# Fitting a nanobody to a bacterial aminoacyl transferase

A tryptophan sits in a surface loop of leucyl/phenylalanyl-tRNA–protein transferase, the bacterial enzyme that is our target. Its broad ring shares the site with a short strand and a hydrophobic helix face. Everything here, structures and outcomes alike, comes from computation, with no binding measured in the lab.

The target: MGRSLRKTLKAGVYDIRWDTAFADVITACASTPRPGQDGTWITDEMLEAYVTLHELGFAHSVEAWAGGELKGGFYGVSLGAAFFGESMFAHAPDASKVAFTTAVERFQAWGFHFIDCQVETEHLARFGAEHWPRKRFLQALGRALQEPTRRGRWTEA

The starting nanobody: QVQLVESGGGSVQAGGSLRLSCAASGSISSIRLMGWFRQAPGKEREGVAALITSSGSTYYADSVKGRFTVSLDNAKNTVYLQMNSLKPEDTALYYCAAEKLVISGRWDDTFINYWGQGTQVTVSA

This is the structural model for those sequences.
Amino acid sequence: MGRSLRKTLKAGVYDIRWDTAFADVITACASTPRPGQDGTWITDEMLEAYVTLHELGFAHSVEAWAGGELKGGFYGVSLGAAFFGESMFAHAPDASKVAFTTAVERFQAWGFHFIDCQVETEHLARFGAEHWPRKRFLQALGRALQEPTRRGRWTEA
Amino acid sequence: QVQLVESGGGSVQAGGSLRLSCAASGSISSIRLMGWFRQAPGKEREGVAALITSSGSTYYADSVKGRFTVSLDNAKNTVYLQMNSLKPEDTALYYCAAEKLVISGRWDDTFINYWGQGTQVTVSA
């Protein structure tokens, strides 16, 4: 099932790019309405801070393109062998899911230890997501943070 | 590469217990998460229990909480599934699985890197 899904998504409606359109990705994520929230959740100052983190090589976008248009993606922050997903959007079927699945494969190949996937909170209900105990999680995260951070643009790797 | 070999399956009556074992060999230093899936006839494979190898943190499907325990013997590179108070609906082919990356809140088959061949558990009424 997992292998079949990866094959299907990799058969290639979307061209997955990294770090070519960070500002567009975070802007699209911020413009997407969220159930139960009023207004935009990110300020202009926070957006500028993330763009600066991207320019410094700590924040990254993963982008799904089709027909030369950005159809979905997500962004987050990389520290050590950990990645912290911040937000995602999709304007076409499965676009963010394809981007995320492709990203997981690269993170595995690079030897990342841990992804904190804030944007996938609905998926957590299968294992009682409210039972992710913070202190046990911090031990795994602490090991990841001992590894060097992959700074820079991830376009070539 | 990593090889996963399950053992300990068999038949028991409802209310009984079984312990499954999964021995890991090969490039095991890359494994971050280990655990168990199961697949009953005609059903999709589902996550049962998982353990983060560095911290020992465990996760369970709601249907097995309080009855099943996952544990790891680091010296033997072996993960166990202790199954108590077994029910007929626990009848399934049980798979050991390993993942090179912890994805918070997830134990699903999309990202599993290595699978065992499976061991059958049959629980009679």

Numbering runs sequentially along each chain, not by an antibody scheme. That tryptophan is the target's Trp132, and the nanobody's CDR2 and CDR3 loops both touch it. CDR3 also pairs with the strand around target Ile115 and reaches the helix bearing Phe100, Val104 and Gln108. Each step mutates the nanobody and is compared with the working design, the best so far.

Step 1. Asn113Trp, in CDR3, has a large negative predicted effect. Asn113 hydrogen-bonds to target Gln108, and the mutant cannot be placed on the target with confidence. A bulky ring may not fit where a small amide does.

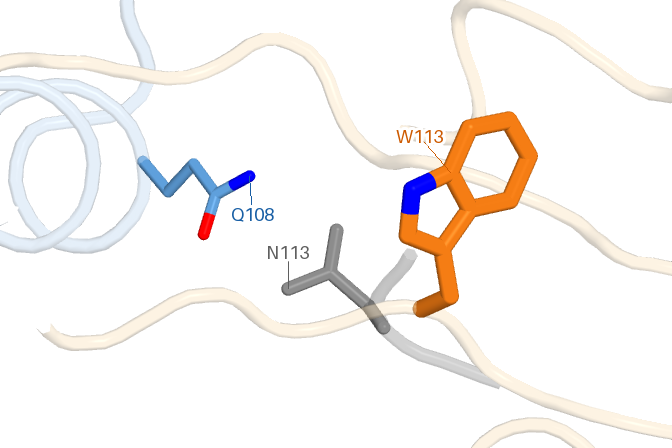
Asn113Trp overlaid on the earlier pose near target Gln108, with the old side chain gray, the new one orange and target residues blue. Throughout, dashed lines are the polar contacts of just the one model drawn; the discussion ignores those that don't recur across predictions.

Step 2. Val102Ile, Arg106Gln and Phe111Tyr, all in CDR3, have a positive predicted effect and enter the working design. Ile102 keeps valine's backbone bonds to target His113 and Ile115, and Tyr111 covers the same helix patch as phenylalanine. Gln106 rests against target Leu124, which arginine only grazed. Nanobody Ser54 and Ser57 also gain hydrogen bonds to target arginines. No single mutation can take the credit.

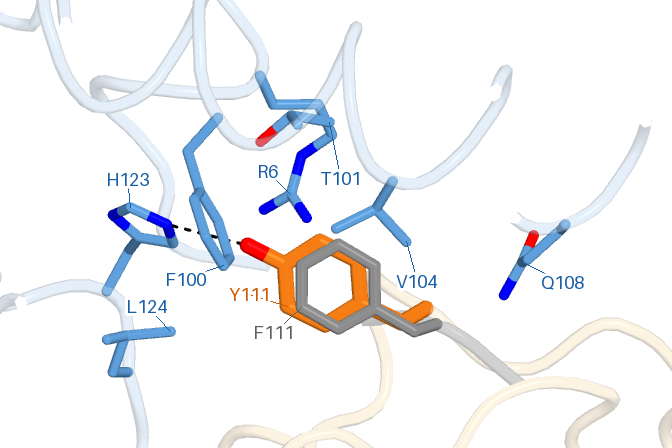
Phe111Tyr beside target Phe100, Thr101, Val104 and Gln108.

Step 3. For Tyr59Phe in CDR2 with Thr110Val and Tyr111Leu in CDR3, the predicted effect is strongly negative. Without their hydroxyls, position 59 loses a hydrogen bond to target Trp132 and position 110 loses one to the backbone of target Met1. Leu111 still reaches target Val104 but leaves Phe100 and Thr101, suggesting that a ring spans this helix better. Any of these losses could contribute.

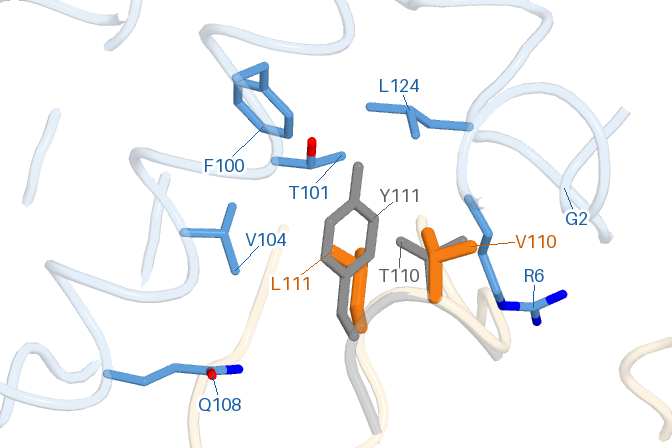
Tyr111Leu and Thr110Val with target Arg6, Phe100, Thr101 and Val104.

Step 4. Ser55Trp, in CDR2, is positive in its predicted effect and is kept. Serine offered only a backbone hydrogen bond to target Arg136, whereas tryptophan lies against Trp132, Arg136 and Ala140. Nanobody Ala61 and Gly105 also pick up target Phe127. The added packing seems to outweigh the hydrogen bonds that Ser54 and Ser57 give up.

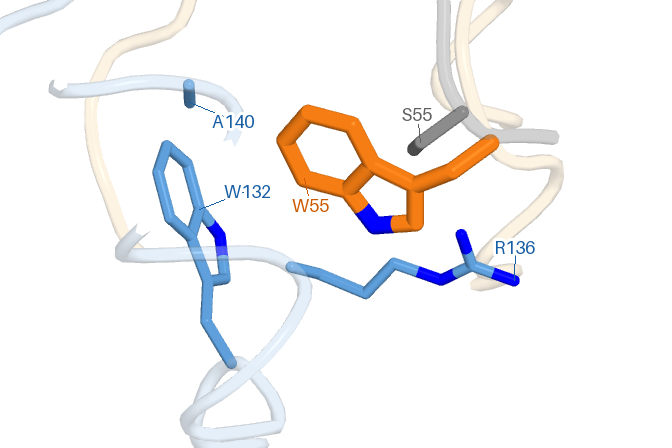
Ser55Trp with target Trp132, Arg136 and Ala140.

Step 5. Leu33Met in CDR1 and Gly105Asn in CDR3 bring a positive predicted effect, and both carry forward. Asn105 retains glycine's backbone bond to target Phe127 and adds a hydrogen bond to the backbone of Glu130, a natural job for an amide. Neither residue at 33 steadily touches the target, so Asn105 is the likelier cause, though it is not tested alone.

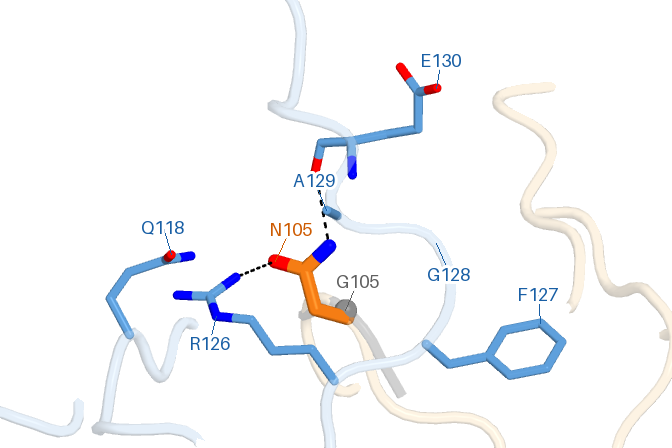
Gly105Asn beside target Phe127, Gly128, Ala129 and Glu130.

Step 6. The predicted effect of Tyr59Ala with Tyr111Phe is negative. Phe111 makes the same contacts as tyrosine. Ala59 touches target Phe127 and Ala129 but gives up the packing on Glu130 and the hydrogen bond to Trp132, while nanobody Ala61 slips off Phe127. Losing the ring at 59 is the more plausible cost.

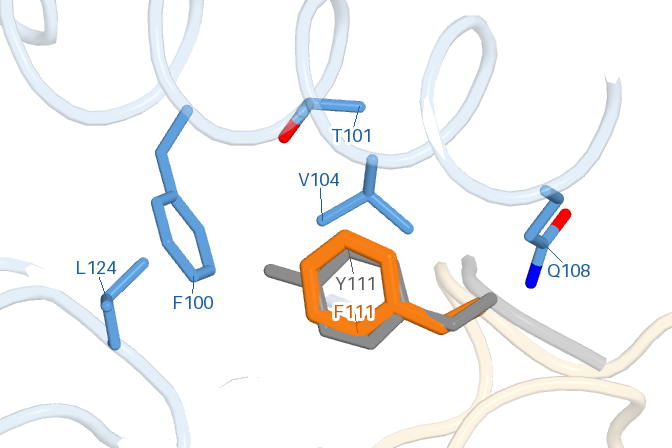
Tyr111Phe against target Phe100, Thr101, Val104 and Gln108.

Step 7. Trp55Ser, Ile102Ala and Trp107Tyr together have a sharply negative predicted effect. No reliable pose emerges. All three shrink side chains that lay on target aromatics: Trp55 on Trp132, Ile102 on Phe114 and Trp132, and Trp107 on Phe127. Perhaps too much packing disappears at once.

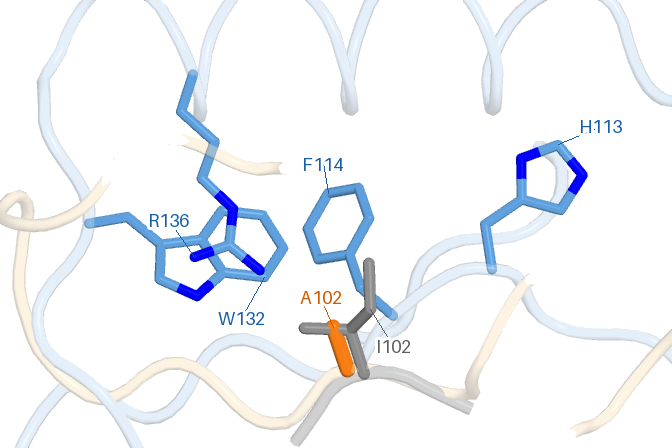
Ile102Ala near target His113, Phe114 and Trp132.

Step 8. With Ile102Ala and Gln106Arg, the predicted effect is about neutral, and the working design stands. Ala102 loses target Trp132 but keeps its backbone bonds, and nanobody Trp55 gains target Phe114 and Phe137, perhaps filling the vacated space. Arg106 trades glutamine's bond to the backbone of target Ala125 for one to Val119 and touches Leu124, but sits near the like-charged Arg126.

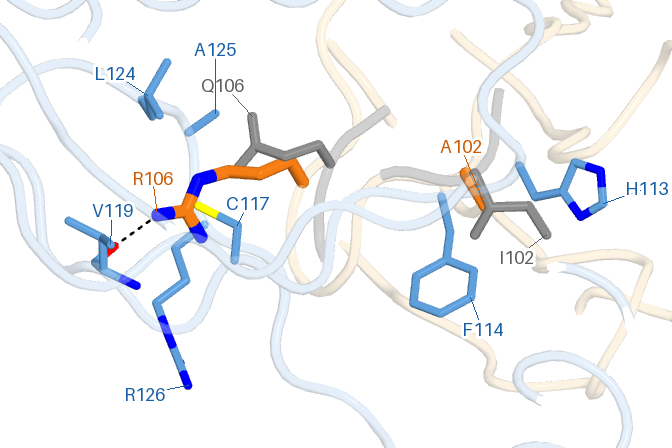
Gln106Arg and Ile102Ala with target Phe114, Val119, Leu124 and Arg126.

Step 9. Gln106Arg alone has a negative predicted effect. Arginine bonds to the backbone of target Leu124 instead of Ala125, and neighbouring Asn105 loses its backbone bond to target Phe127. The longer side chain may unsettle this stretch of CDR3. By comparison, Ala102 appears to offset that cost in step 8.

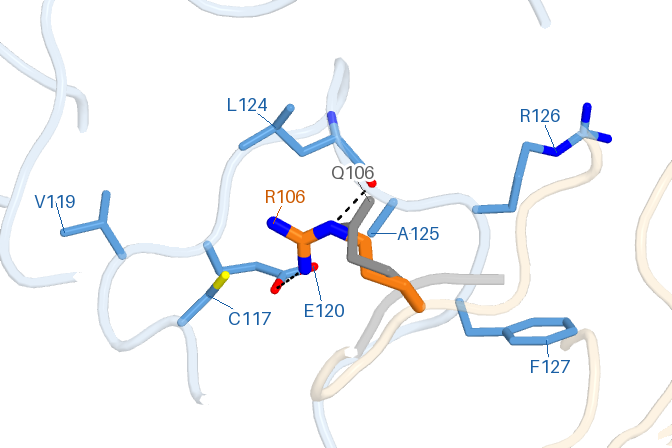
Gln106Arg among target Leu124, Ala125, Arg126 and Phe127.

Step 10. Pairing Gln106Arg with Asp109Glu in CDR3 gives a negative predicted effect. Glu109 holds target Met1 just as aspartate does, while Arg106 leaves target Ala125 for Val119 and approaches Arg126. Extra hydrogen bonds from nanobody Ser57 and Ser104 do not rescue the design.

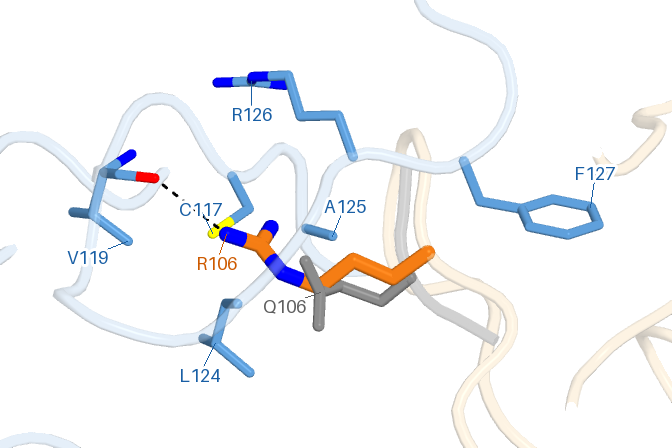
Gln106Arg near target Val119, Leu124 and Arg126.

Step 11. A large negative effect is predicted for Arg32Thr in CDR1 with Asp109Tyr. The shorter Thr32 no longer reaches target His113. Tyr109 abandons target Met1 and only brushes Gly2 and Arg6. Nanobody Asn105 and Gln106 also lose their bonds to target Phe127 and Ala125, so the disturbance seems to spread along CDR3.

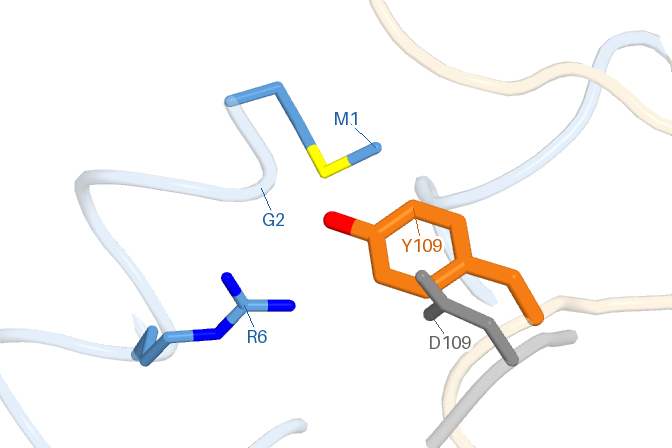
Asp109Tyr with target Met1, Gly2 and Arg6.

Step 12. Asp108Gly, in CDR3, is strongly negative in its predicted effect. The mutant has no dependable pose, yet Asp108 hardly touches target Met1, so contacts do not explain the result. Aspartate may help shape the loop, which flexible glycine could loosen.

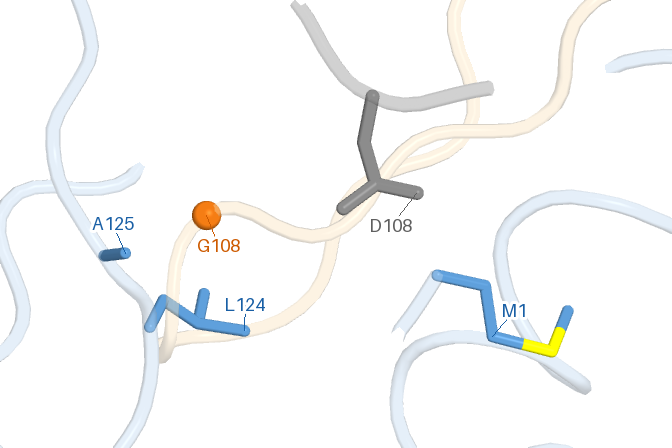
Asp108Gly overlaid on the earlier pose near target Met1, Leu124 and Ala125.

Step 13. Combining Ile102Ala, Gln106Arg and Asp109Glu has a roughly neutral predicted effect, so none is adopted. Glu109 adds a salt bridge to target Arg6, and Arg106 keeps the bond to target Ala125, though close to Arg126. Nanobody Tyr59 loses its bond to target Trp132, while Trp55 again gains Phe114 and Phe137. Ala102 is the only difference from step 10, which supports its compensating role.

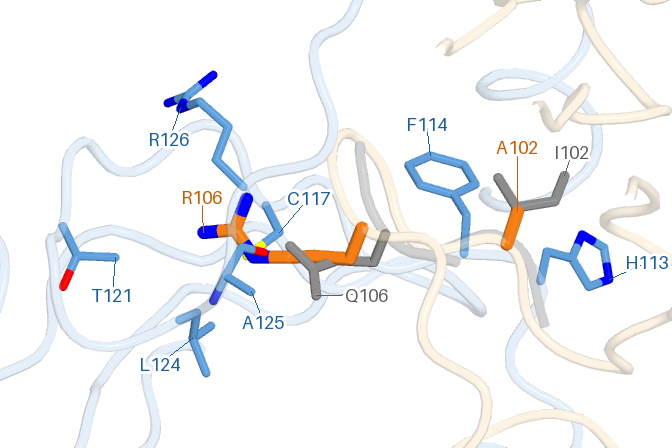
Gln106Arg and Ile102Ala with target Phe114, Leu124, Ala125 and Arg126.

Step 14. Glu99Gln in CDR3, with Ile102Ala and Gln106Arg, leaves the prediction essentially unchanged, and the working design stays. Glu99 only skims target Gln108, and Gln99 makes no lasting contact, so this charge seems dispensable. Arg106 lies against target Cys117 and Leu124, and Ala102 once more comes with broader packing by Trp55.

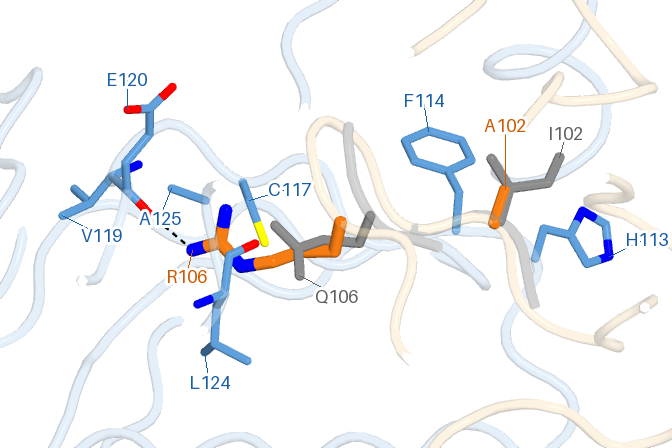
Gln106Arg and Ile102Ala with target Phe114, Cys117 and Leu124.

Step 15. For Leu101Phe and Ser104Tyr, both in CDR3, the predicted effect is negative. Phe101 adds target Val104 and Phe107 to leucine's contacts. Tyr104 reaches target Asp116 and His131 and bonds to the backbone of Trp132, but loses serine's bond to the Cys117 backbone. Extra contacts are no guarantee, and one or both rings may crowd the strand pairing.

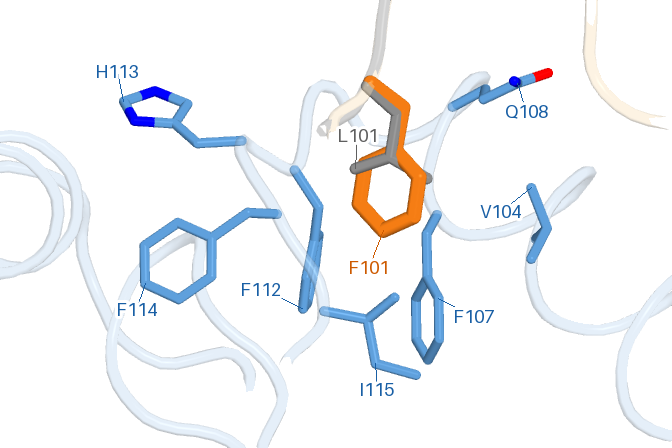
Leu101Phe among target Val104, Phe107, Phe112, Phe114 and Ile115.

The best design overall comes from step 5 and carries Leu33Met, Ser55Trp, Val102Ile, Gly105Asn, Arg106Gln and Phe111Tyr. Its predicted binding is far better than the starting nanobody's, and its interface is modelled with confidence.

The final sequence: QVQLVESGGGSVQAGGSLRLSCAASGSISSIRMMGWFRQAPGKEREGVAALITSWGSTYYADSVKGRFTVSLDNAKNTVYLQMNSLKPEDTALYYCAAEKLIISNQWDDTYINYWGQGTQVTVSA

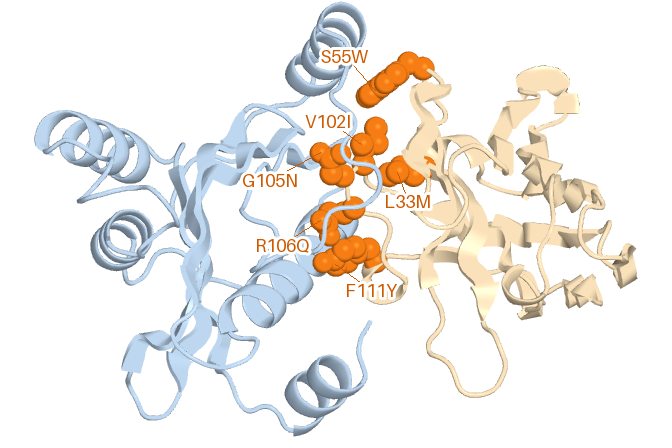
The final complex, with the target pale blue, the nanobody pale orange and side chains that differ from the start as orange spheres.

What does this target want? The predictions favor a CDR3 that pairs its backbone with target His113 and Ile115 through positions 102 and 104, with leucine at 101 and a small serine at 104. They favor aromatics around that core: Trp55 and Tyr59 by target Trp132, Trp107 on target Phe127, and a ring at 111 across target Phe100, Thr101 and Val104. Compact polar residues suit the edges, with Asn105 and Gln106 bonding to the target's backbone, Asn113 to its Gln108, and an acidic residue at 109 to its Met1.

The predictions disfavor tryptophan at 113, glycine at 108, and arginine at 106 unless position 102 shrinks to alanine. Less certainly, because these mutations come in groups, they argue against trimming the aromatics, shortening Arg32, or putting rings at 101, 104 and 109.